# Side-chain changes in a minibinder against FGR4

The target is FGR4, a probable cyclase from the fungus Gibberella zeae. Its site combines a partly hydrophobic strand surface, a short stretch of helix and loops bearing charged residues.

Target sequence: MAVSPEAAAIIQRKKAQYCRFADSNQWDRFDSIMLPSATFLFHNPDGSVITKGDIEYSWSSTKDWVAFFENEFKTMQTIHILGPAEMGQIAPDEIKAIWAVTYHAGTKEHQGGVHGTGGGHYHETWKKVGDDWFMESLRMERLYWKLLSV

The binder has 93 residues and three helices.

Starting design: MDFKAEFLKLFATYRRLAALVDRIEKQVGDDDETQRTLEAAQTNLRYLNAYIFLFFDFDDPDDPKDEPIMRELLRLARKALRRARRAIRKLQS

Predicted starting complex, target first:
Amino acid sequence: MAVSPEAAAIIQRKKAQYCRFADSNQWDRFDSIMLPSATFLFHNPDGSVITKGDIEYSWSSTKDWVAFFENEFKTMQTIHILGPAEMGQIAPDEIKAIWAVTYHAGTKEHQGGVHGTGGGHYHETWKKVGDDWFMESLRMERLYWKLLSV
Amino acid sequence: MDFKAEFLKLFATYRRLAALVDRIEKQVGDDDETQRTLEAAQTNLRYLNAYIFLFFDFDDPDDPKDEPIMRELLRLARKALRRARRAIRKLQS
Repeated sequence: MAVSPEAAAIIQRKKAQYCRFADSNQWDRFDSIMLPSATFLFHNPDGSVITKGDIEYSWSSTKDWVAFFENEFKTMQTIHILGPAEMGQIAPDEIKAIWAVTYHAGTKEHQGGVHGTGGGHYHETWKKVGDDWFMESLRMERLYWKLLSV
Repeated sequence: MDFKAEFLKLFATYRRLAALVDRIEKQVGDDDETQRTLEAAQTNLRYLNAYIFLFFDFDDPDDPKDEPIMRELLRLARKALRRARRAIRKLQS
């Protein structure tokens, strides 16, 4: 079953908003994109879960995911760039989407700053709610991350 | 150098100092100098945390090609920590 043009347009708009809200630190706006019960997993190329010390990059709610990244991004400058989506209908109310992403990130501090670039693939499910679509799950398959001094 | 060990120590230190600054914030006066010092502590801890976050995004932090940038990241993290500690000591005096 092909994804309808209307559903694809909504999902494409909301994923673009995902990137812009993260890049502009508008974390209170993610409830317009994601279900409250959305799940998240970020993993390395070998499939292991990404960690910050003992904190695993795995969350079972949008609230917890937002709280973590809002805290991490307070002094960050970022830009996320998406490739075209691959979309497939997996049920009448469920769409799978896959996006290539590359991003640049650095600190806001001007003195002796660092700059990094990373990329990977977002693997998502989106759920229909009324005439709208919301992200139900996000698996970020991280392919690379490189940091540069500039 | 064992960058992972260093950044794990920095993360543990960050958590303790962030908790301490949260407690200090509830107890200090609202005069301009004290509020500026509190903001300095908080800001430097946020930068320290950002450097820790960027480090832990590496899949393989031991790649020799990354050693120069790892040393720079550690230098920046240690600088933020020293500045945070200086501000905290001023708040506690």

All structures and binding outcomes here are computed predictions, not laboratory measurements. Each variant changes the current lead, the best binder so far, which is initially the starting design.

## Asp57Phe and Ile69Val

What follows from an aromatic ring on helix 2 and a shorter side chain on helix 3?

Prediction: Predicted binding is slightly improved, and this variant becomes the current lead. Position 57 loses its salt bridge to target Arg142 but keeps their backbone hydrogen bond, and the ring adds packing against target Ile50, Tyr57 and Tyr103. Val69 retains isoleucine's partners. Covering that hydrophobic patch may help, though neither change is tested alone.

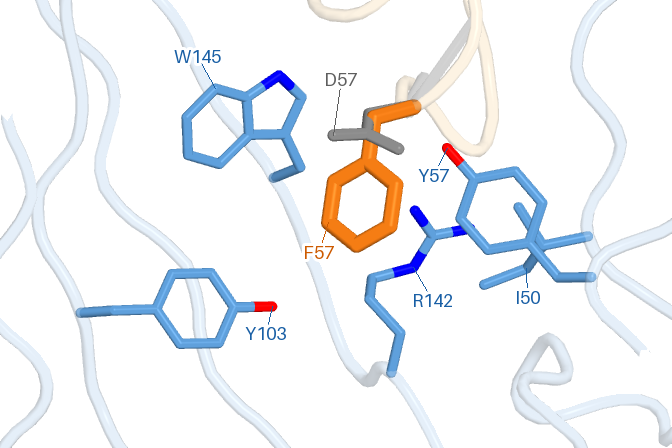
Asp57Phe, with the old side chain gray, the new one orange, and target Ile50, Tyr57, Tyr103, Arg142 and Trp145 blue. These views use one predicted model apiece and draw its polar contacts as dashes; the description keeps to bonds found in a majority of the models.

## Val28Ile, Asp66Met and Leu76Asp

What if helix 3's acidic and hydrophobic groups are rearranged, alongside a loop change?

Prediction: Predicted binding is reduced. Met66 trades a salt bridge with target Lys146 for packing on target Leu147. Asp76 loses leucine's fit against target Gly113, and burying its charge may be costly. Position 28 stays off the interface.

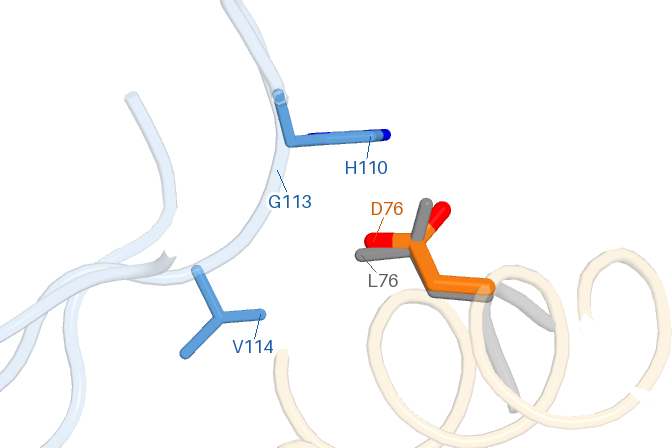
Leu76Asp beside target His110, Gly113 and Val114.

## Leu76Ala and Lys79Tyr

How does helix 3 fare with alanine and tyrosine?

Prediction: Predicted binding is essentially unchanged. Ala76 no longer rests on target Gly113, and Tyr79 finds no lasting partner, suggesting that leucine's contact is dispensable.

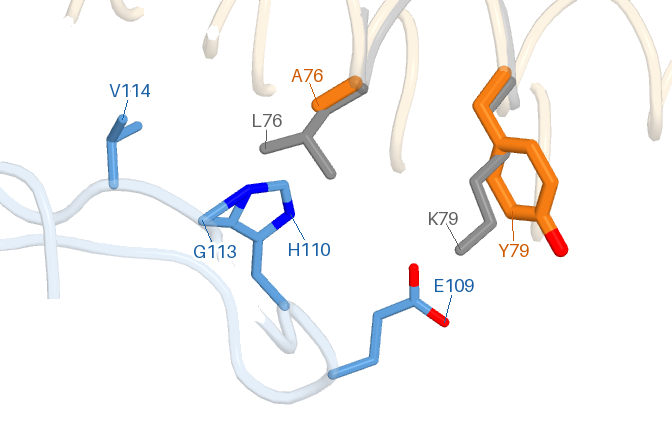
Leu76Ala and Lys79Tyr with target Glu109, His110 and Gly113.

## Arg46Tyr, Phe56Arg and Leu76His

What happens when helix 2 relocates a ring and a charge, and helix 3 takes histidine?

Prediction: The variant has reduced predicted binding. Tyr46 keeps arginine's contacts, and His76 hydrogen-bonds to target Gly112. Position 56 leaves target Lys52 and Gly53 for Trp145, while binder Phe57 loses its hydrophobic patch. That disturbance is a plausible cause.

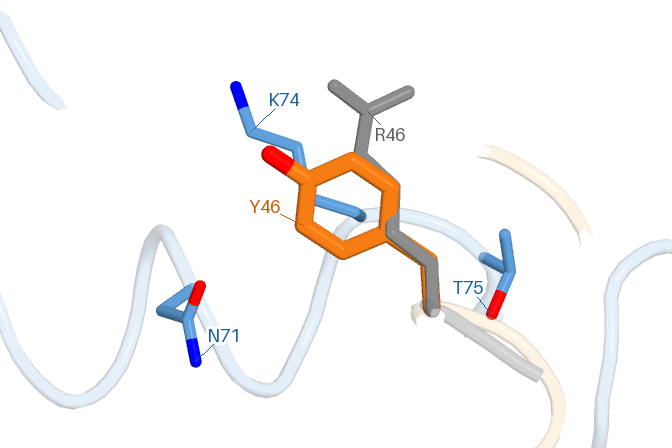
Arg46Tyr near target Asn71, Lys74 and Thr75.

## Arg46Asp and Asn49Asp

What do two aspartates on helix 2 do?

Prediction: They leave predicted binding about unchanged. Asp46 still lies against target Lys74. Asp49 turns a hydrogen bond with target Lys52 into a salt bridge but sits near negative target Glu72, so attraction and repulsion may offset each other.

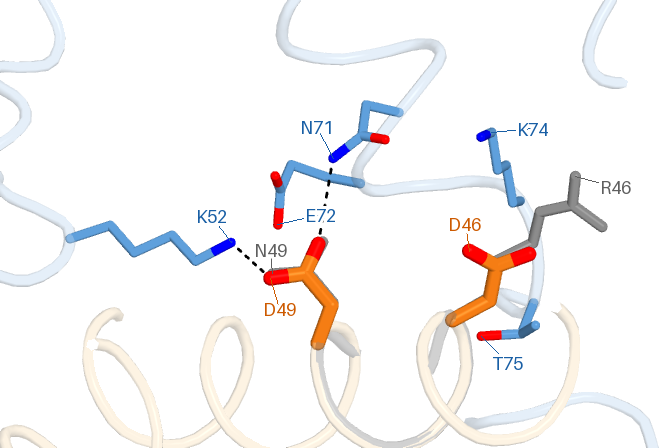
Arg46Asp and Asn49Asp with target Lys52, Glu72 and Lys74.

## Asp66Glu

Does the length of this helix 3 acid matter?

Prediction: Predicted binding is effectively unchanged. Either carboxylate reaches target Lys146 to form the salt bridge.

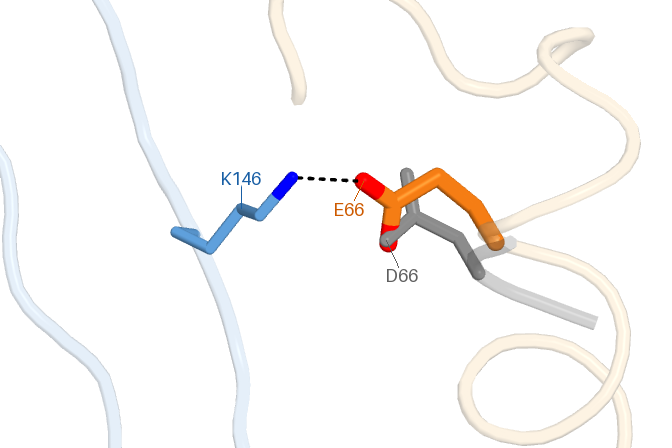
Asp66Glu beside target Lys146.

## Ile52Ser, Leu54Val and Phe57Val

How do smaller side chains along helix 2 fare?

Prediction: Predicted binding is greatly reduced, and the binder shifts position. Val54 loses leucine's packing on target Met76 and Trp145, while Val57 retains only target Trp145. Short, branched valine may fill these spaces poorly and is less suited to helices, but the individual effects are unresolved.

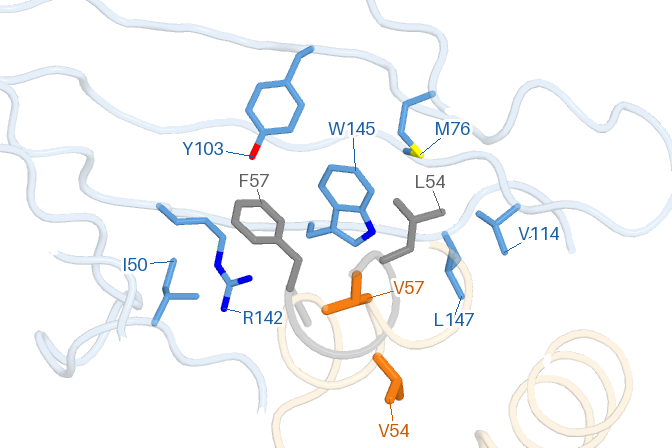
Leu54Val and Phe57Val with target Ile50, Met76, Tyr103 and Trp145.

## Glu72Gln and Gln92Leu

What comes of removing a charge and adding a leucine on helix 3?

Prediction: Predicted binding stays roughly unchanged. Gln72 adds hydrogen bonds to target Gly112, Gly113 and Ser149, perhaps merely replacing bonds to water. Position 92 remains outside the interface.

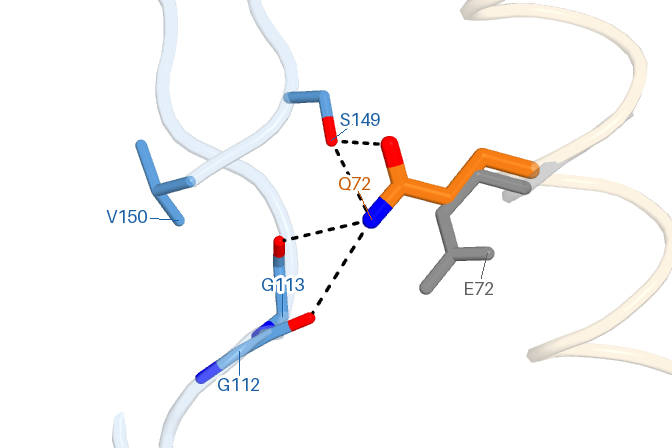
Glu72Gln near target Gly112, Gly113 and Ser149.

## Arg46Asp

What does this helix 2 charge reversal do alone?

Prediction: Predicted binding is improved, giving a new current lead. Asp46 keeps the packing on target Lys74 and the backbone hydrogen bond to target Thr75. Removing a positive charge beside that lysine probably relieves repulsion. By inference, Asn49Asp cancels this benefit in the earlier pair.

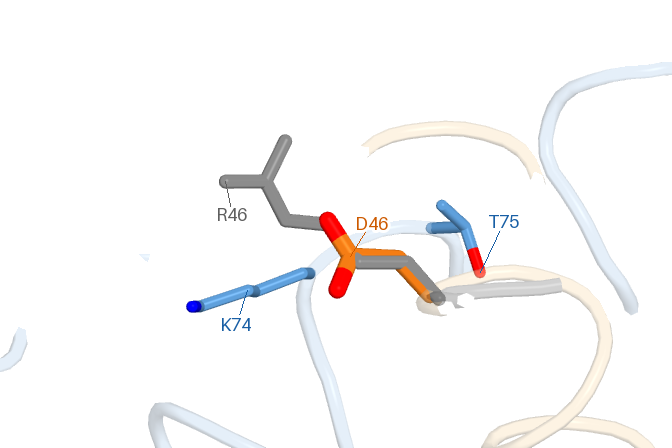
Arg46Asp beside target Lys74 and Thr75.

## Thr43Gln and Phe57Leu

How does helix 2 respond to a longer polar group and a leucine?

Prediction: Overall, predicted binding is about unchanged. Gln43 gains a hydrogen bond to target Glu109. Leu57 gives up the ring's packing but holds the backbone bond to target Arg142, so gains and losses may balance.

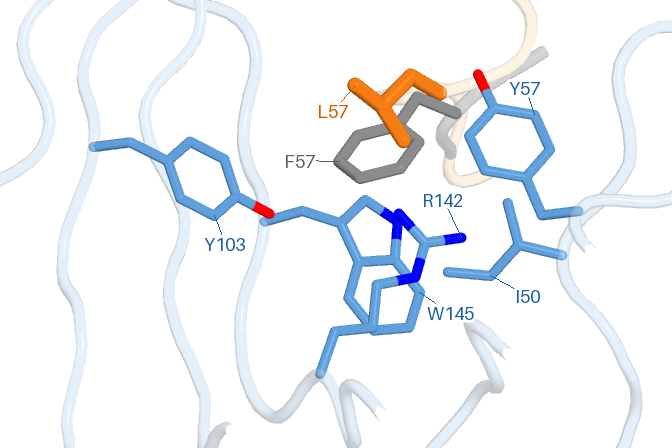
Phe57Leu with target Ile50, Tyr57, Tyr103 and Arg142.

## Asp46His, Asp59Ala and Asp60His

What if helix 2 and the following loop exchange three aspartates?

Prediction: The result is improved predicted binding, and all three changes enter the current lead. His46 adds packing on target Thr75, while Ala59 loses target Asn44. Previously unengaged, position 60 now packs against and hydrogen-bonds to target Trp145. Binder Phe58 also gains target Tyr103 and Ala105. A closer fit against the strands may be responsible, though no change is isolated.

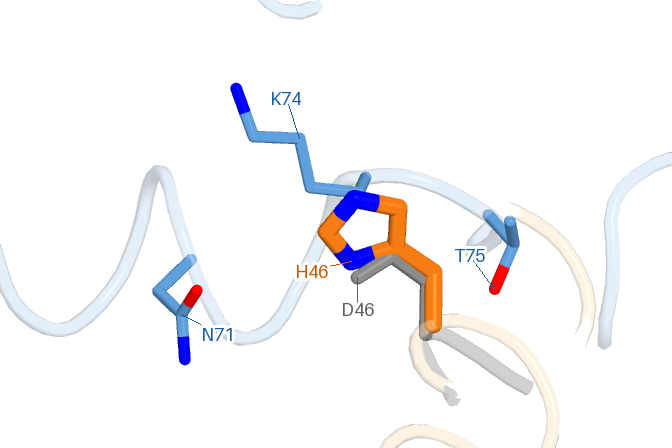
Asp46His near target Asn71, Lys74 and Thr75.

## Arg15Lys and Met70Gln

What is the effect of lysine on helix 1 and glutamine on helix 3?

Prediction: Predicted binding is largely unchanged. Lys15 preserves the salt bridge to target Asp54, and position 70 still only grazes target Leu147. Binder Asp66 loses its salt bridge without evident cost.

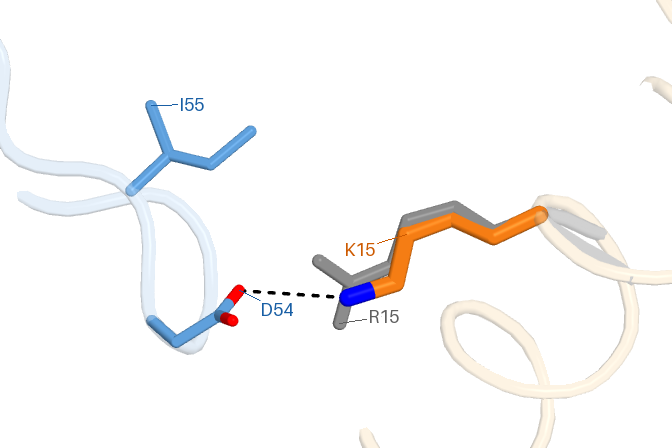
Arg15Lys beside target Asp54 and Ile55.

## Phe11Tyr and Asn49Tyr

How do tyrosines on helices 1 and 2 fare?

Prediction: With this pair, predicted binding is reduced. Tyr11 still meets target Lys52 and Ile55. Tyr49 replaces a hydrogen bond to target Glu72 with packing, and binder Phe56 loses target Gly53. Extra bulk may crowd this polar region, although either change could contribute.

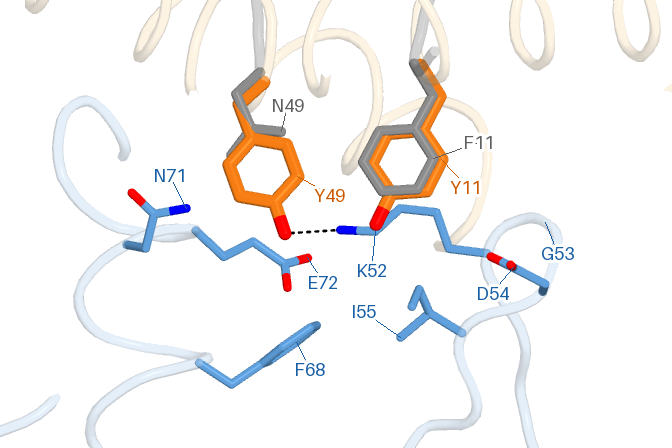
Phe11Tyr and Asn49Tyr with target Lys52, Ile55, Asn71 and Glu72.

## Phe53Leu and Phe57Lys

What follows when two helix 2 rings are replaced?

Prediction: Predicted binding remains about unchanged. Leu53 keeps target Met76 but loses target Phe73. Lys57 loses target Ile50 and Tyr57, yet retains target Tyr103, presumably through its hydrocarbon stem, and the backbone bond to target Arg142.

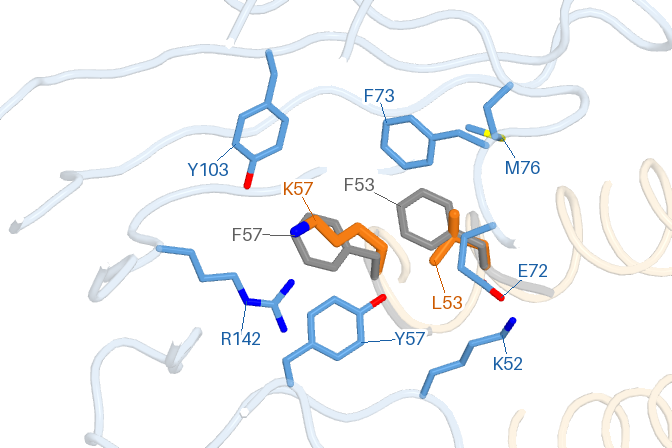
Phe53Leu and Phe57Lys with target Phe73, Met76, Tyr103 and Arg142.

## Tyr14Ser, His46Trp and Tyr51Leu

What if helices 1 and 2 shed tyrosines while position 46 grows?

Prediction: Predicted binding is nearly unchanged. Trp46 reproduces histidine's contacts. Ser14 drops a hydrogen bond to target Asn71 and Leu51 only brushes target Thr107, suggesting that neither tyrosine is essential.

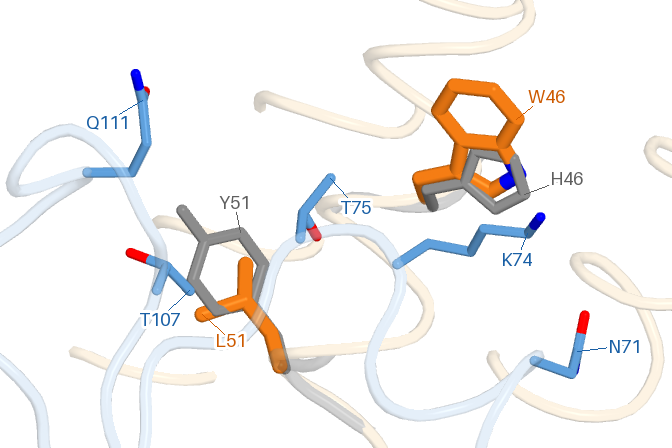
His46Trp and Tyr51Leu near target Lys74, Thr75 and Thr107.

## Phe11Asp, His46Thr and Asn49Trp

How does an acid on helix 1 combine with threonine and tryptophan on helix 2?

Prediction: Predicted binding is sharply reduced. Asp11 loses the ring's packing on target Lys52 and Ile55, and binder Arg15 loses its salt bridge. Trp49 lacks asparagine's hydrogen bonds to target Lys52 and Glu72. Since Thr46 keeps histidine's contacts, positions 11 and 49 are the likelier causes.

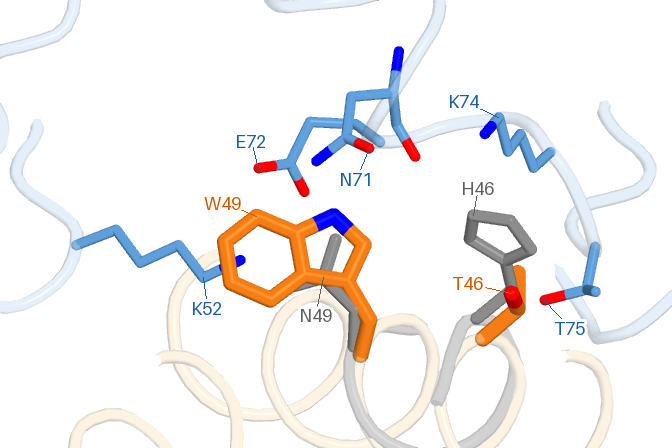
His46Thr and Asn49Trp with target Lys52, Glu72, Lys74 and Thr75.

## Tyr47His and Phe58Trp

Does ring size matter at these helix 2 positions?

Prediction: The pair leaves predicted binding roughly unchanged. His47 keeps target Thr75 but releases target Thr107. Trp58 covers much the same strand surface as phenylalanine and preserves the backbone hydrogen bond to target Leu147.

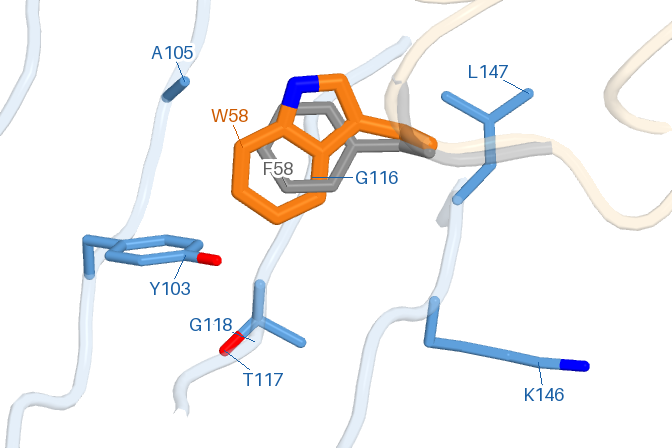
Phe58Trp with target Tyr103, Ala105, Gly116 and Leu147.

## Tyr51Asn, Phe57Trp and Phe58Asn

What do two amides and a larger ring do on helix 2?

Prediction: Predicted binding is essentially unchanged. Asn51 scarcely reaches target Thr107, and Asn58 loses some packing while keeping its backbone bond. Trp57 extends to target Phe42, and both Trp57 and Asn58 hydrogen-bond to target Tyr103, which may compensate.

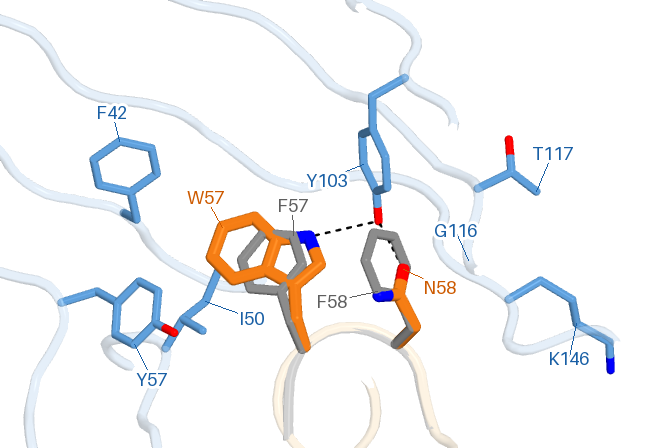
Phe57Trp and Phe58Asn with target Phe42, Ile50, Tyr103 and Gly116.

## Tyr51Asn and Ile52Ser

What happens with small polar neighbors midway along helix 2?

Prediction: Here predicted binding is about unchanged. Asn51 and Ser52 loosen their contacts with target Thr107 and Lys52, respectively. This tolerance of serine hints that the valines explain the earlier loss involving Ile52Ser.

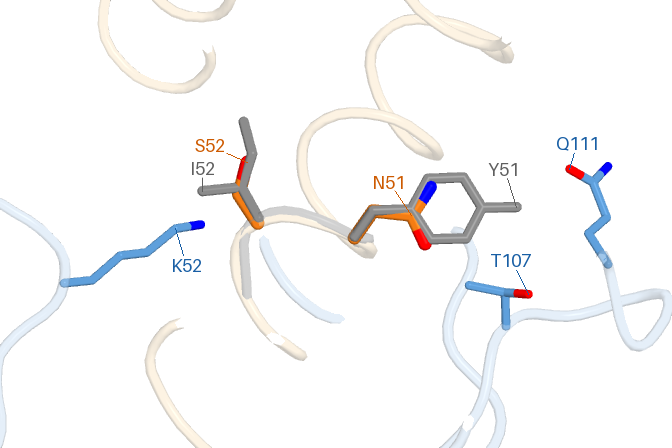
Tyr51Asn and Ile52Ser near target Lys52, Thr107 and Gln111.

## What FGR4 wants from a binder

The best design carries Arg46His, Asp57Phe, Asp59Ala, Asp60His and Ile69Val, and its predicted binding is greatly improved over the start.

Final design: MDFKAEFLKLFATYRRLAALVDRIEKQVGDDDETQRTLEAAQTNLHYLNAYIFLFFFFAHPDDPKDEPVMRELLRLARKALRRARRAIRKLQS

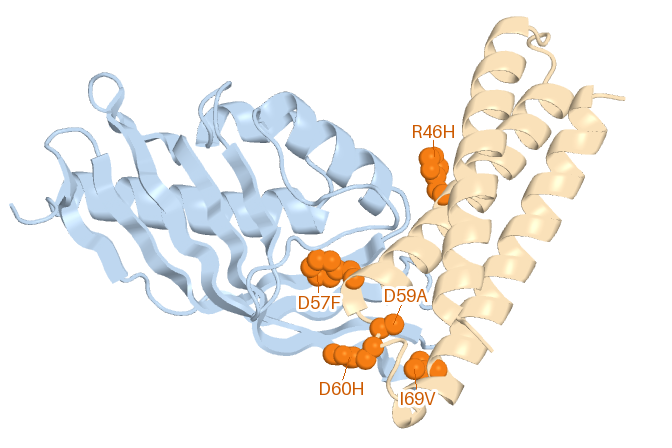
The final complex, with the target pale blue, the binder pale orange and side chains that differ from the start as orange spheres.

The predictions favor a hydrophobic center on helix 2, with Leu54 against target Met76 and Phe57 and Phe58 around target Tyr103. Backbone hydrogen bonds from positions 57 and 58 survive several tolerated replacements, so phenylalanine is not obligatory. Nearby, His60 engages target Trp145, while Val69 and Leu73 cover target Val114 and Leu147.

Around target Lys52, the predictions favor keeping binder Phe11 and Phe56 and a small, neutral hydrogen-bonding residue at 49. Position 15 accepts either arginine or lysine opposite target Asp54. Position 46 accommodates aspartate, histidine or tryptophan, whereas arginine appears less suitable beside target Lys74.

The predictions disfavor combinations containing valines at 54 and 57, bulky rings at 49, tyrosine or aspartate at 11, arginine at 56, or aspartate or histidine at 76. Each appears only alongside other changes, so its individual cost remains uncertain.